# Nanobody mutations at the interface with a metal-dependent phosphoesterase

The target is a metal-dependent phosphoesterase from Bacteroidia.

Target sequence: MQWFRADLHIHTVLSPCGDLEMSPERIVEEALRNELDVIAITDHNSTKQAPEVMALGREKGLLVLGGAEINTQEEVHCVALFEELVQLANFQDYLDAHLPGILNKPDLFGHQVWVNRNEEIMGEEQRLLWSALDQHLEEVSEKVRQLRGLFFPAHIDRPVNGLLRQLGFVPEQLQADALEVCQYSSEWEDDYSDLSEKFAIISNSDAHTLDQIGQRYTMLWMEDLTFCEIRLALSGQKGRKAKPMSR

Starting nanobody, numbered sequentially: QVQLQESGGGLVQPGSSLRLSCAASGFTSFIFSMHWVRQAPGKGPEWVSSIDYDGGYTNYATSVKGRFSISRDNPSKTLYLQMNSLRPEDSAVYYCAAMTVEREGGLPYLSRYRGQGTQVTVSS

Structure prediction before any mutation:
Amino acid sequence: MQWFRADLHIHTVLSPCGDLEMSPERIVEEALRNELDVIAITDHNSTKQAPEVMALGREKGLLVLGGAEINTQEEVHCVALFEELVQLANFQDYLDAHLPGILNKPDLFGHQVWVNRNEEIMGEEQRLLWSALDQHLEEVSEKVRQLRGLFFPAHIDRPVNGLLRQLGFVPEQLQADALEVCQYSSEWEDDYSDLSEKFAIISNSDAHTLDQIGQRYTMLWMEDLTFCEIRLALSGQKGRKAKPMSR
Amino acid sequence: QVQLQESGGGLVQPGSSLRLSCAASGFTSFIFSMHWVRQAPGKGPEWVSSIDYDGGYTNYATSVKGRFSISRDNPSKTLYLQMNSLRPEDSAVYYCAAMTVEREGGLPYLSRYRGQGTQVTVSS
Repeated sequence: MQWFRADLHIHTVLSPCGDLEMSPERIVEEALRNELDVIAITDHNSTKQAPEVMALGREKGLLVLGGAEINTQEEVHCVALFEELVQLANFQDYLDAHLPGILNKPDLFGHQVWVNRNEEIMGEEQRLLWSALDQHLEEVSEKVRQLRGLFFPAHIDRPVNGLLRQLGFVPEQLQADALEVCQYSSEWEDDYSDLSEKFAIISNSDAHTLDQIGQRYTMLWMEDLTFCEIRLALSGQKGRKAKPMSR
Repeated sequence: QVQLQESGGGLVQPGSSLRLSCAASGFTSFIFSMHWVRQAPGKGPEWVSSIDYDGGYTNYATSVKGRFSISRDNPSKTLYLQMNSLRPEDSAVYYCAAMTVEREGGLPYLSRYRGQGTQVTVSS
């Protein structure tokens, strides 16, 4: 057992709000500089940038999980993470089927491109990635579970797209591996101790610029740096645990 | 001084119709989307409907689909919700919300604004 440092919520140049410097090599370099052991690539409603970062992470000794930050029908953000490229591809098919046909306007929102390690454009998403899917929160959770992924509502305390601010409560039937909080404190624990008893509480950067990577993170107490161990740490099983941190 | 002002609420019988309006004023940023959200006493807010910036895409919660219709008039900066076949469970305060594209350091991000709400009561 040892502590691992995780930042499981990072955007790239693909996201409308992502800095143009958020390219695969620059993200991996910054993650390593911040002594992160594992990161996740979670662009808005798309998984397409993740494979390049995953491959580069393997070469540089950084575990990179692929996934997405989903905007649900209720305008709640949630994160899905996957171990394998086949699961990621299946989830991308799900996203493609449920993202509405609202087209991007690059002069307003920027281009939505994903790039290879040399920053050459591999493709462009024509539909606006900020859009809400036609799937509600519990439907997304079930799809992630069917694909054996990890699922958590994102920044639940944030005024924009945070679950507590959009719904006022955590739905009782919601299956989630953790709850992400952006302003974790003793006051949060006092106000929401019932949630901390039911779910692991985690923090991540939600980085859109390089300097944000690792500014909020989660410490994972587990035996190995694997997807299976991360699931055990989030569920609090077999002596594993997770602890939110900020710098 | 950004402002969203809802109107058109009231007390009606089941099966009736109401049309809610929301006047937007003071916005200098691009309004990316507009929404109706409702909140019944003792419950969390419930998203009802969304419309994109040019009205080309609309979306509805399953509980209101087929009964409610969202629209907007961009010249007057007014959002509407036509509510037909009203039921007692539709009783709530209805809020208009706007998502805007803001910029900080050249990077776009979304901000959310909400009005004060208008009460809709459907008596059984």

All structures and effects on binding are computational predictions, not measurements.

## CDR1 and CDR2

S33L enlarges the binder's CDR1 residue Ser33, which makes no consistent target contact. Compared with the starting design, the first incumbent, it is predicted to reduce affinity. The complex cannot be modelled reliably, leaving the cause unclear.

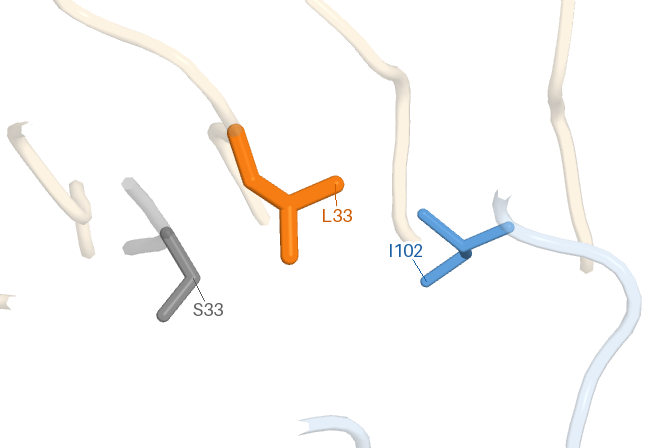
S33L near target Ile102, with the old side chain gray, the new one orange and target residues blue. These views use one predicted model apiece and draw its polar contacts as dashes; a bond that most other predictions lack is treated as absent in the text.

Y53N+L107D replaces CDR2 Tyr53, which rests against target Ile102 and Lys105, and CDR3 Leu107, which meets target Asp19. Bearing these mutations, the binder is expected to bind less strongly. Its placement is uncertain; lost packing or repulsion between the new aspartate and target Asp19 could contribute.

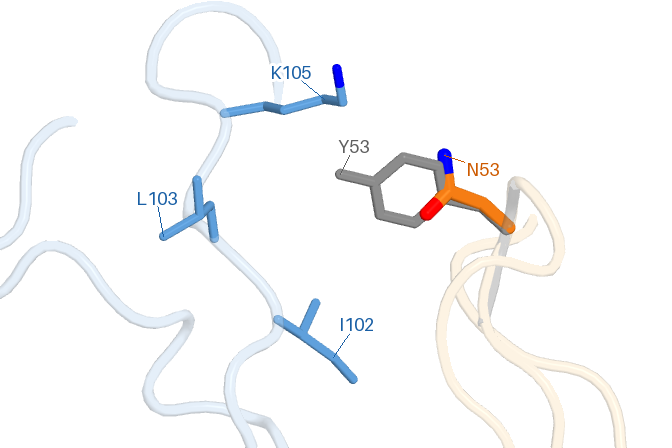
Y53N superimposed on the incumbent's pose, with target Ile102, Leu103 and Lys105.

F32W+Y53R enlarges CDR1 Phe32, which contacts target Phe109 and Leu128, and substitutes arginine for the tyrosine beside target Lys105. We would expect weaker binding than the incumbent's. The new contacts are unresolved, although crowding and neighbouring positive charges are both plausible costs.

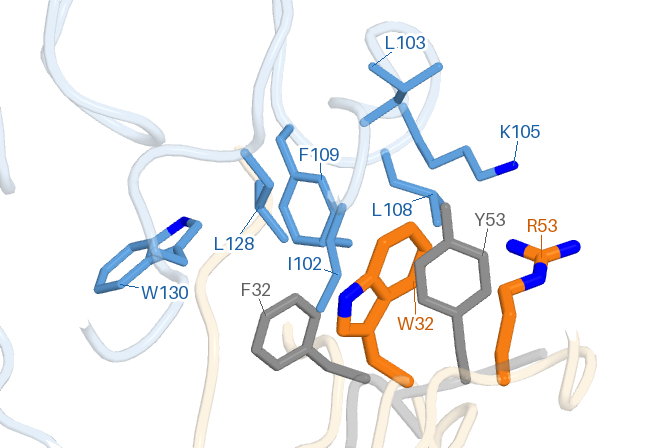
F32W+Y53R with target residues including Ile102, Lys105, Phe109 and Leu128.

## CDR3 and its neighbouring loops

R103F+R112K changes two CDR3 arginines: Arg103 hydrogen-bonds to the backbone of target Leu108, and Arg112 to target Gln166. Engineered into the incumbent, the pair loosens predicted binding. No dependable arrangement emerges. Phenylalanine cannot donate a side-chain hydrogen bond and lysine has less reach, so either could matter.

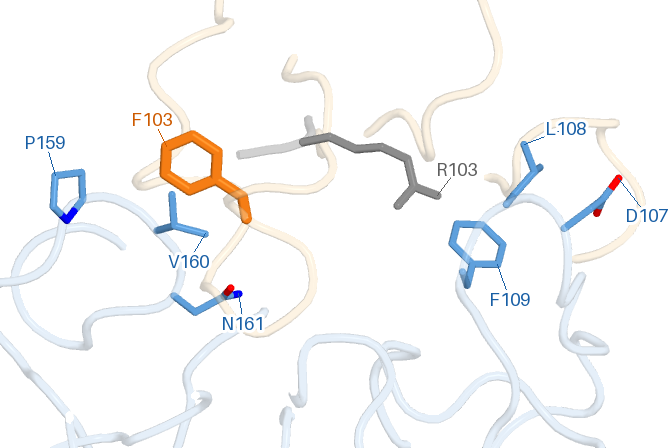
R103F overlaid on the incumbent's pose, with target Asp107, Leu108, Phe109 and Val160.

N59F introduces a ring at CDR2 Asn59, which only grazes target Gln73, Leu133 and Asp134. The mutation is predicted to lower affinity. The geometry is uncertain, but a bulky hydrophobe may suit this largely polar patch poorly.

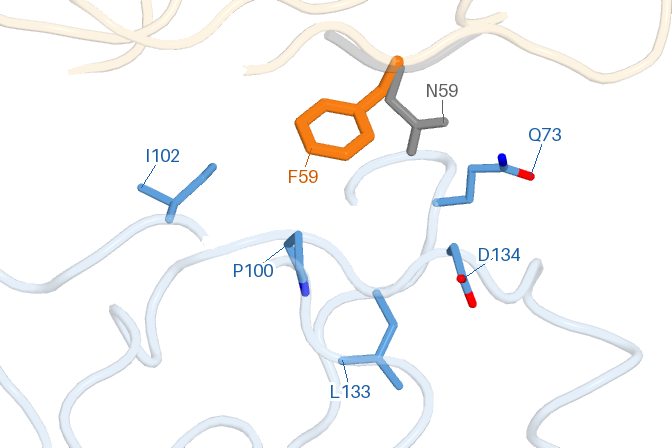
N59F superimposed on the incumbent's pose, with target Gln73, Leu133 and Asp134.

P108E replaces CDR3 Pro108, which lies against target Trp130. With this mutation, the binder is computed to bind less strongly. Its contacts cannot be assigned, though glutamate may both relax the loop and put a charge against an aromatic surface.

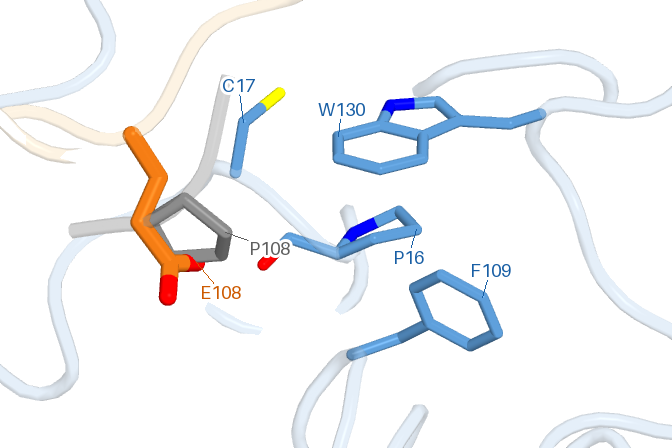
P108E overlaid on the incumbent's pose, with target Pro16, Cys17, Phe109 and Trp130.

Y53P removes the CDR2 ring that touches target Ile102 and Lys105. Binding is expected to fall below the incumbent's. The model settles on no reliable complex, and one possibility is that proline distorts the loop backbone.

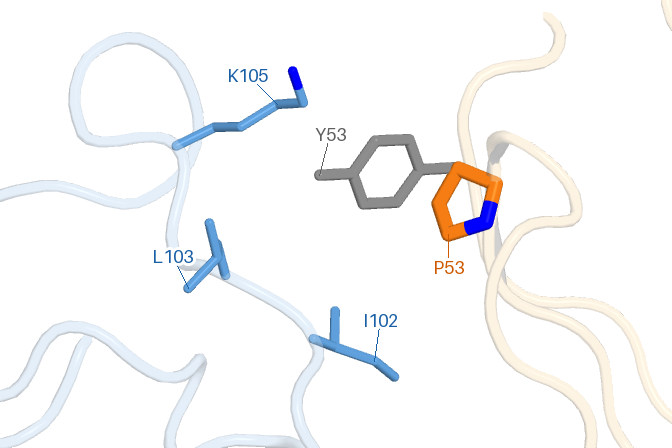
Y53P superimposed on the incumbent's pose, with target Ile102, Leu103 and Lys105.

S50T+R103P alters CDR2 Ser50, in glancing contact with target Glu75, and the arginine bonded to the backbone of target Leu108. Together they loosen modelled binding, and the binder's position is ill-defined. Proline cannot supply arginine's hydrogen bond, but threonine may share responsibility.

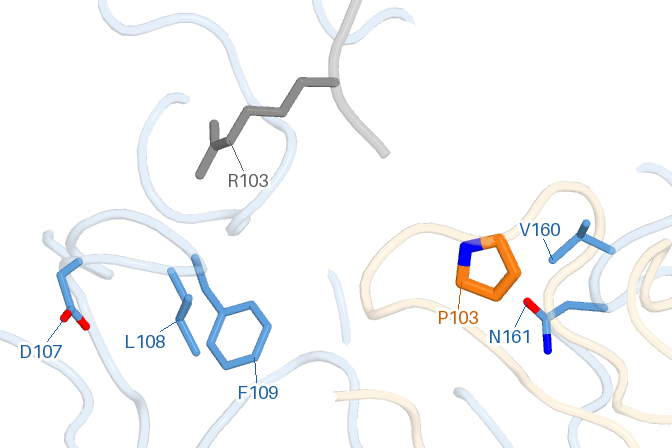
R103P overlaid on the incumbent's pose, with target Asp107, Leu108 and Phe109.

F32L+M99R trims the CDR1 side chain against target Phe109 and Leu128 and changes CDR3 Met99, which brushes target Val160 and Asn161. Predicted affinity drops. Without a trustworthy structure, lost aromatic packing and an awkwardly buried charge remain conjectures.

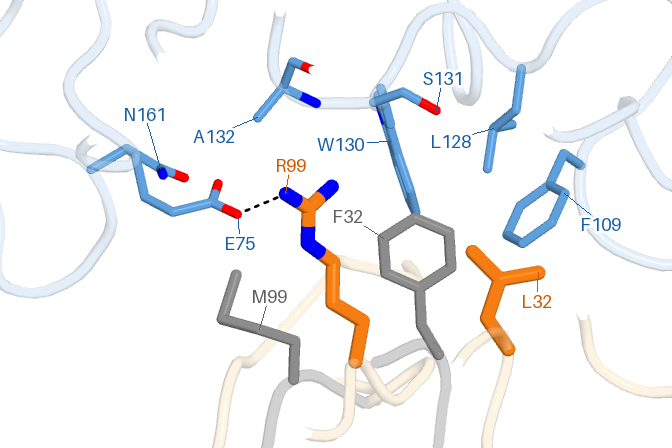
F32L+M99R with target residues including Glu75, Phe109, Leu128, Trp130 and Asn161.

Y57W enlarges CDR2 Tyr57, which sits on target Pro100 and Ile102. Carrying it, the binder is expected to hold the target less tightly. The indole's placement is uncertain; it may fit poorly where the smaller phenol sits.

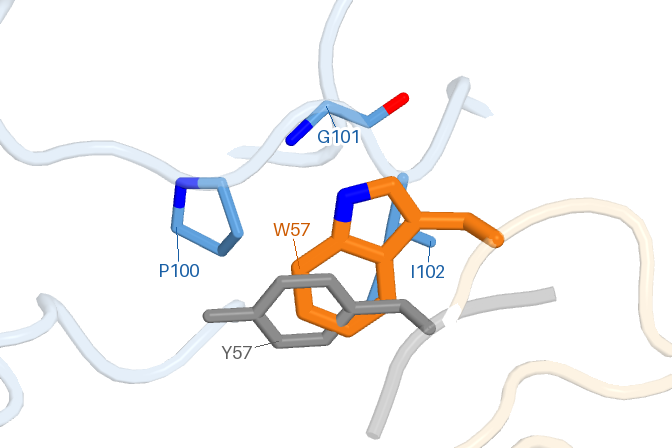
Y57W with target Pro100, Gly101 and Ile102.

D54L+L110P changes CDR2 Asp54, which has no persistent target partner, and CDR3 Leu110, which contacts target Trp130. We would expect stronger binding, and this design becomes the incumbent. Binder Pro110 keeps the tryptophan contact, Leu54 still lacks a steady partner, and Phe32 loses touch with target Leu128. These contacts do not explain the gain. Proline may stiffen CDR3 usefully, but neither mutation is tested alone.

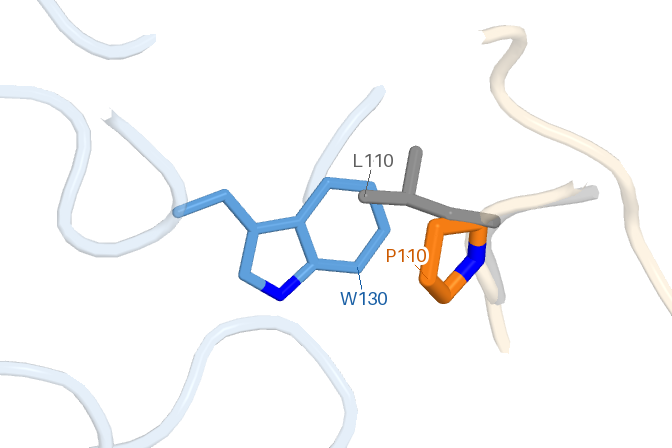
L110P with target Trp130.

## The CDR2 side of the interface

D52N+N59H changes binder Asp52, which touches target Ile102, and binder Asn59, which now lies against target Gln73 and hydrogen-bonds to it. Introduced into the incumbent, the pair greatly loosens predicted binding. The resulting contacts are indeterminate. Histidine may disrupt the bond to target Gln73, although its effect cannot be separated from that of D52N.

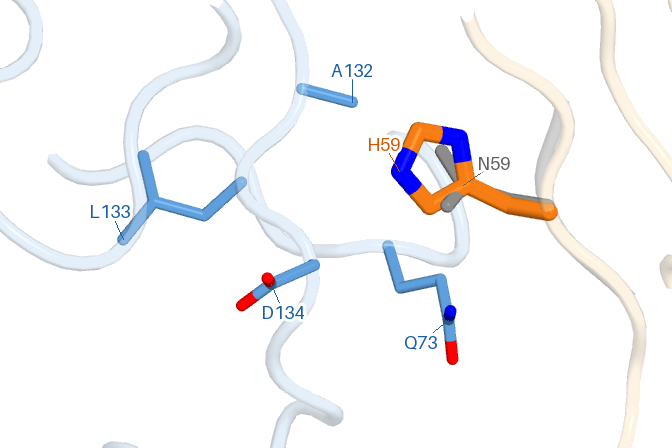
N59H superimposed on the incumbent's pose, with target Gln73, Ala132, Leu133 and Asp134.

D52Y replaces the same aspartate beside target Ile102 with tyrosine. It is predicted to enhance affinity greatly and is carried forward with D54L+L110P. Binder Tyr52 nestles against target Ile102 and Ser131 and hydrogen-bonds to target Glu75 and the Ala132 backbone. Tyrosine probably suits this site because its ring covers nonpolar surface while its hydroxyl reaches polar partners.

Elsewhere, binder Tyr57 trades its contacts with target Gly101 for a hydrogen bond to the target's Ala132 backbone. The binder's framework residues Pro45 and Trp47 gain backbone-to-backbone hydrogen bonds with target Gly168 and Gln166, respectively, suggesting that the whole nanobody seats better.

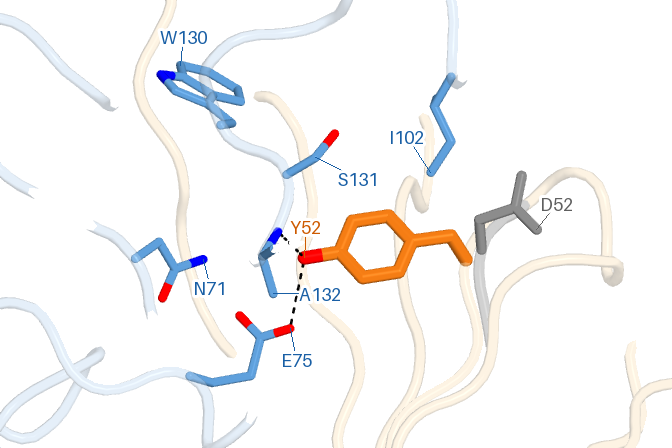
D52Y with target residues including Glu75, Ile102, Ser131 and Ala132.

S33L+Y53V revisits binder Ser33, still without a regular contact, and shortens binder Tyr53, still against target Ile102 and Lys105. Bearing both, the binder is predicted to bind with about unchanged strength, so the incumbent stays. Binder Val53 has no lasting contact, but Leu54 now reaches target Lys105 and Phe109. Binder Leu33 meets target Glu75, while binder His35 loses that contact. These exchanges may offset one another, and the earlier cost of S33L appears to depend on context.

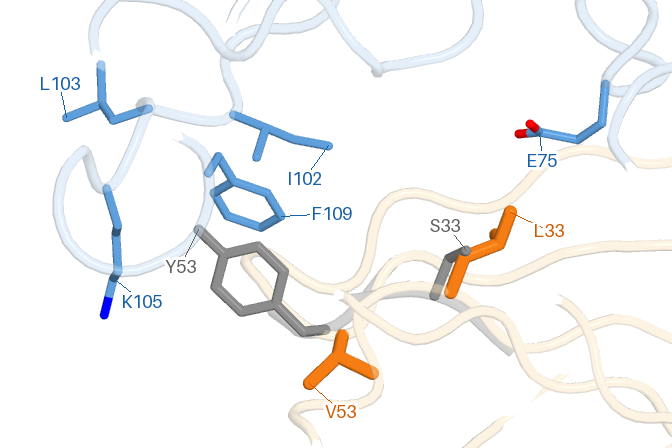
S33L+Y53V with target Glu75, Ile102, Lys105 and Phe109.

## The CDR3 arginines

R112Y replaces binder Arg112, which in this incumbent leans on target Val160. We would expect far weaker binding. Tyrosine keeps that contact, and binder Phe32 regains target Leu128. However, binder Met99 parts from target Val160, binder Tyr53 leaves target Ile102, and binder Tyr57 loses its hydrogen bond to the target's Asp134 backbone. The rigid ring or the missing charge may therefore disturb seating well beyond the mutated site.

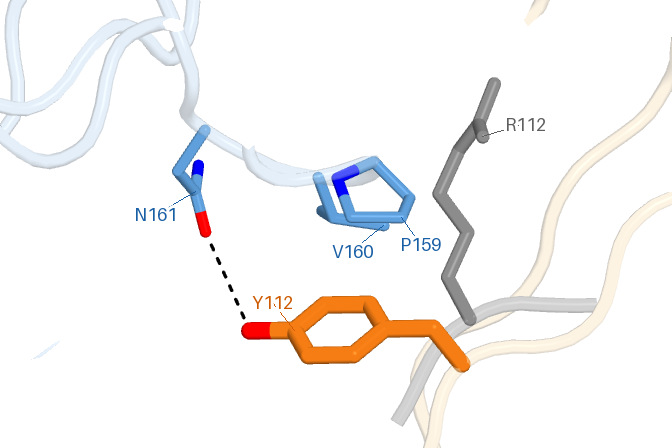
R112Y with target Pro159, Val160 and Asn161.

R103I replaces binder Arg103, now hydrogen-bonded to the backbones of target Asp107 and Leu108. Engineered into the incumbent, it sharply loosens computed binding and is not retained. The complex cannot be placed with confidence. Isoleucine, like phenylalanine and proline before it, lacks a side-chain donor, which suggests that these hydrogen bonds matter.

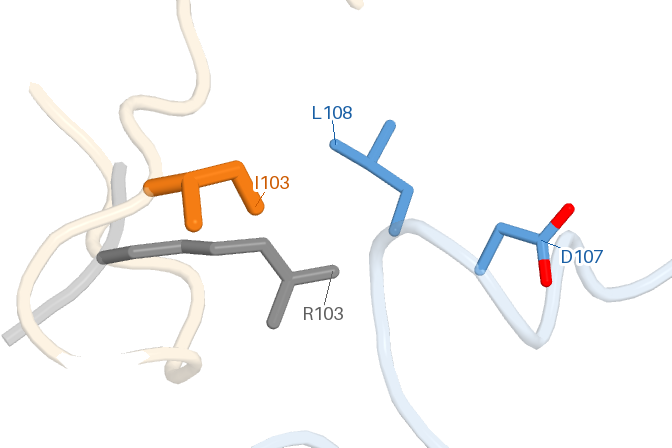
R103I with target Asp107 and Leu108.

## The interface as a whole

The best design carries D52Y+D54L+L110P. Its interface is modelled with confidence, and its predicted binding is far stronger than the starting nanobody's.

Final sequence: QVQLQESGGGLVQPGSSLRLSCAASGFTSFIFSMHWVRQAPGKGPEWVSSIYYLGGYTNYATSVKGRFSISRDNPSKTLYLQMNSLRPEDSAVYYCAAMTVEREGGLPYPSRYRGQGTQVTVSS

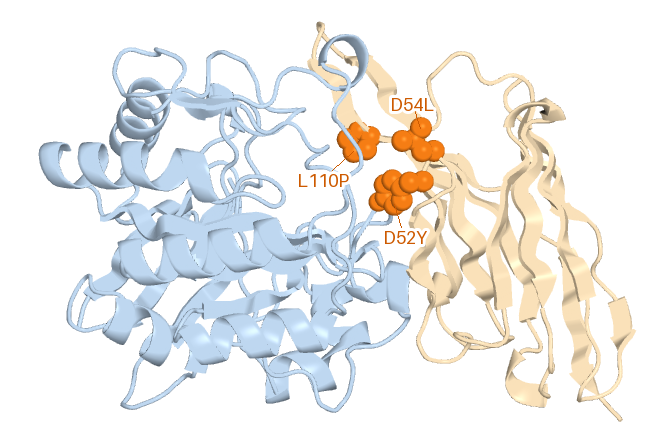
The final complex, with the target pale blue, the binder pale orange and the side chains of D52Y+D54L+L110P as orange spheres.

The predictions favor a CDR2 that combines aromatic packing with hydrogen bonding. The clearest case is tyrosine at binder position 52, which engages target Glu75, Ile102, Ser131 and Ala132. Nearby, binder Tyr57 bonds to the target backbone from Ala132 to Asp134, and binder Asn59 to target Gln73.

In CDR3 they favor arginine at position 103, for the target's Asp107 and Leu108 backbone, and at position 112, beside target Val160. The target's aromatic Phe109 and Trp130 are covered by nonpolar binder residues: Phe30, Phe32, Val101, Pro108 and Pro110. The benefit of Pro110 is seen only together with Leu54.

The predictions disfavor isoleucine at binder position 103, tyrosine at 112, glutamate at 108, tryptophan at 57, phenylalanine at 59 and proline at 53, although valine at 53 is tolerated alongside Leu33. Added bulk alone is a poor guide, since the one enlargement predicted to help by itself also supplies new hydrogen bonds.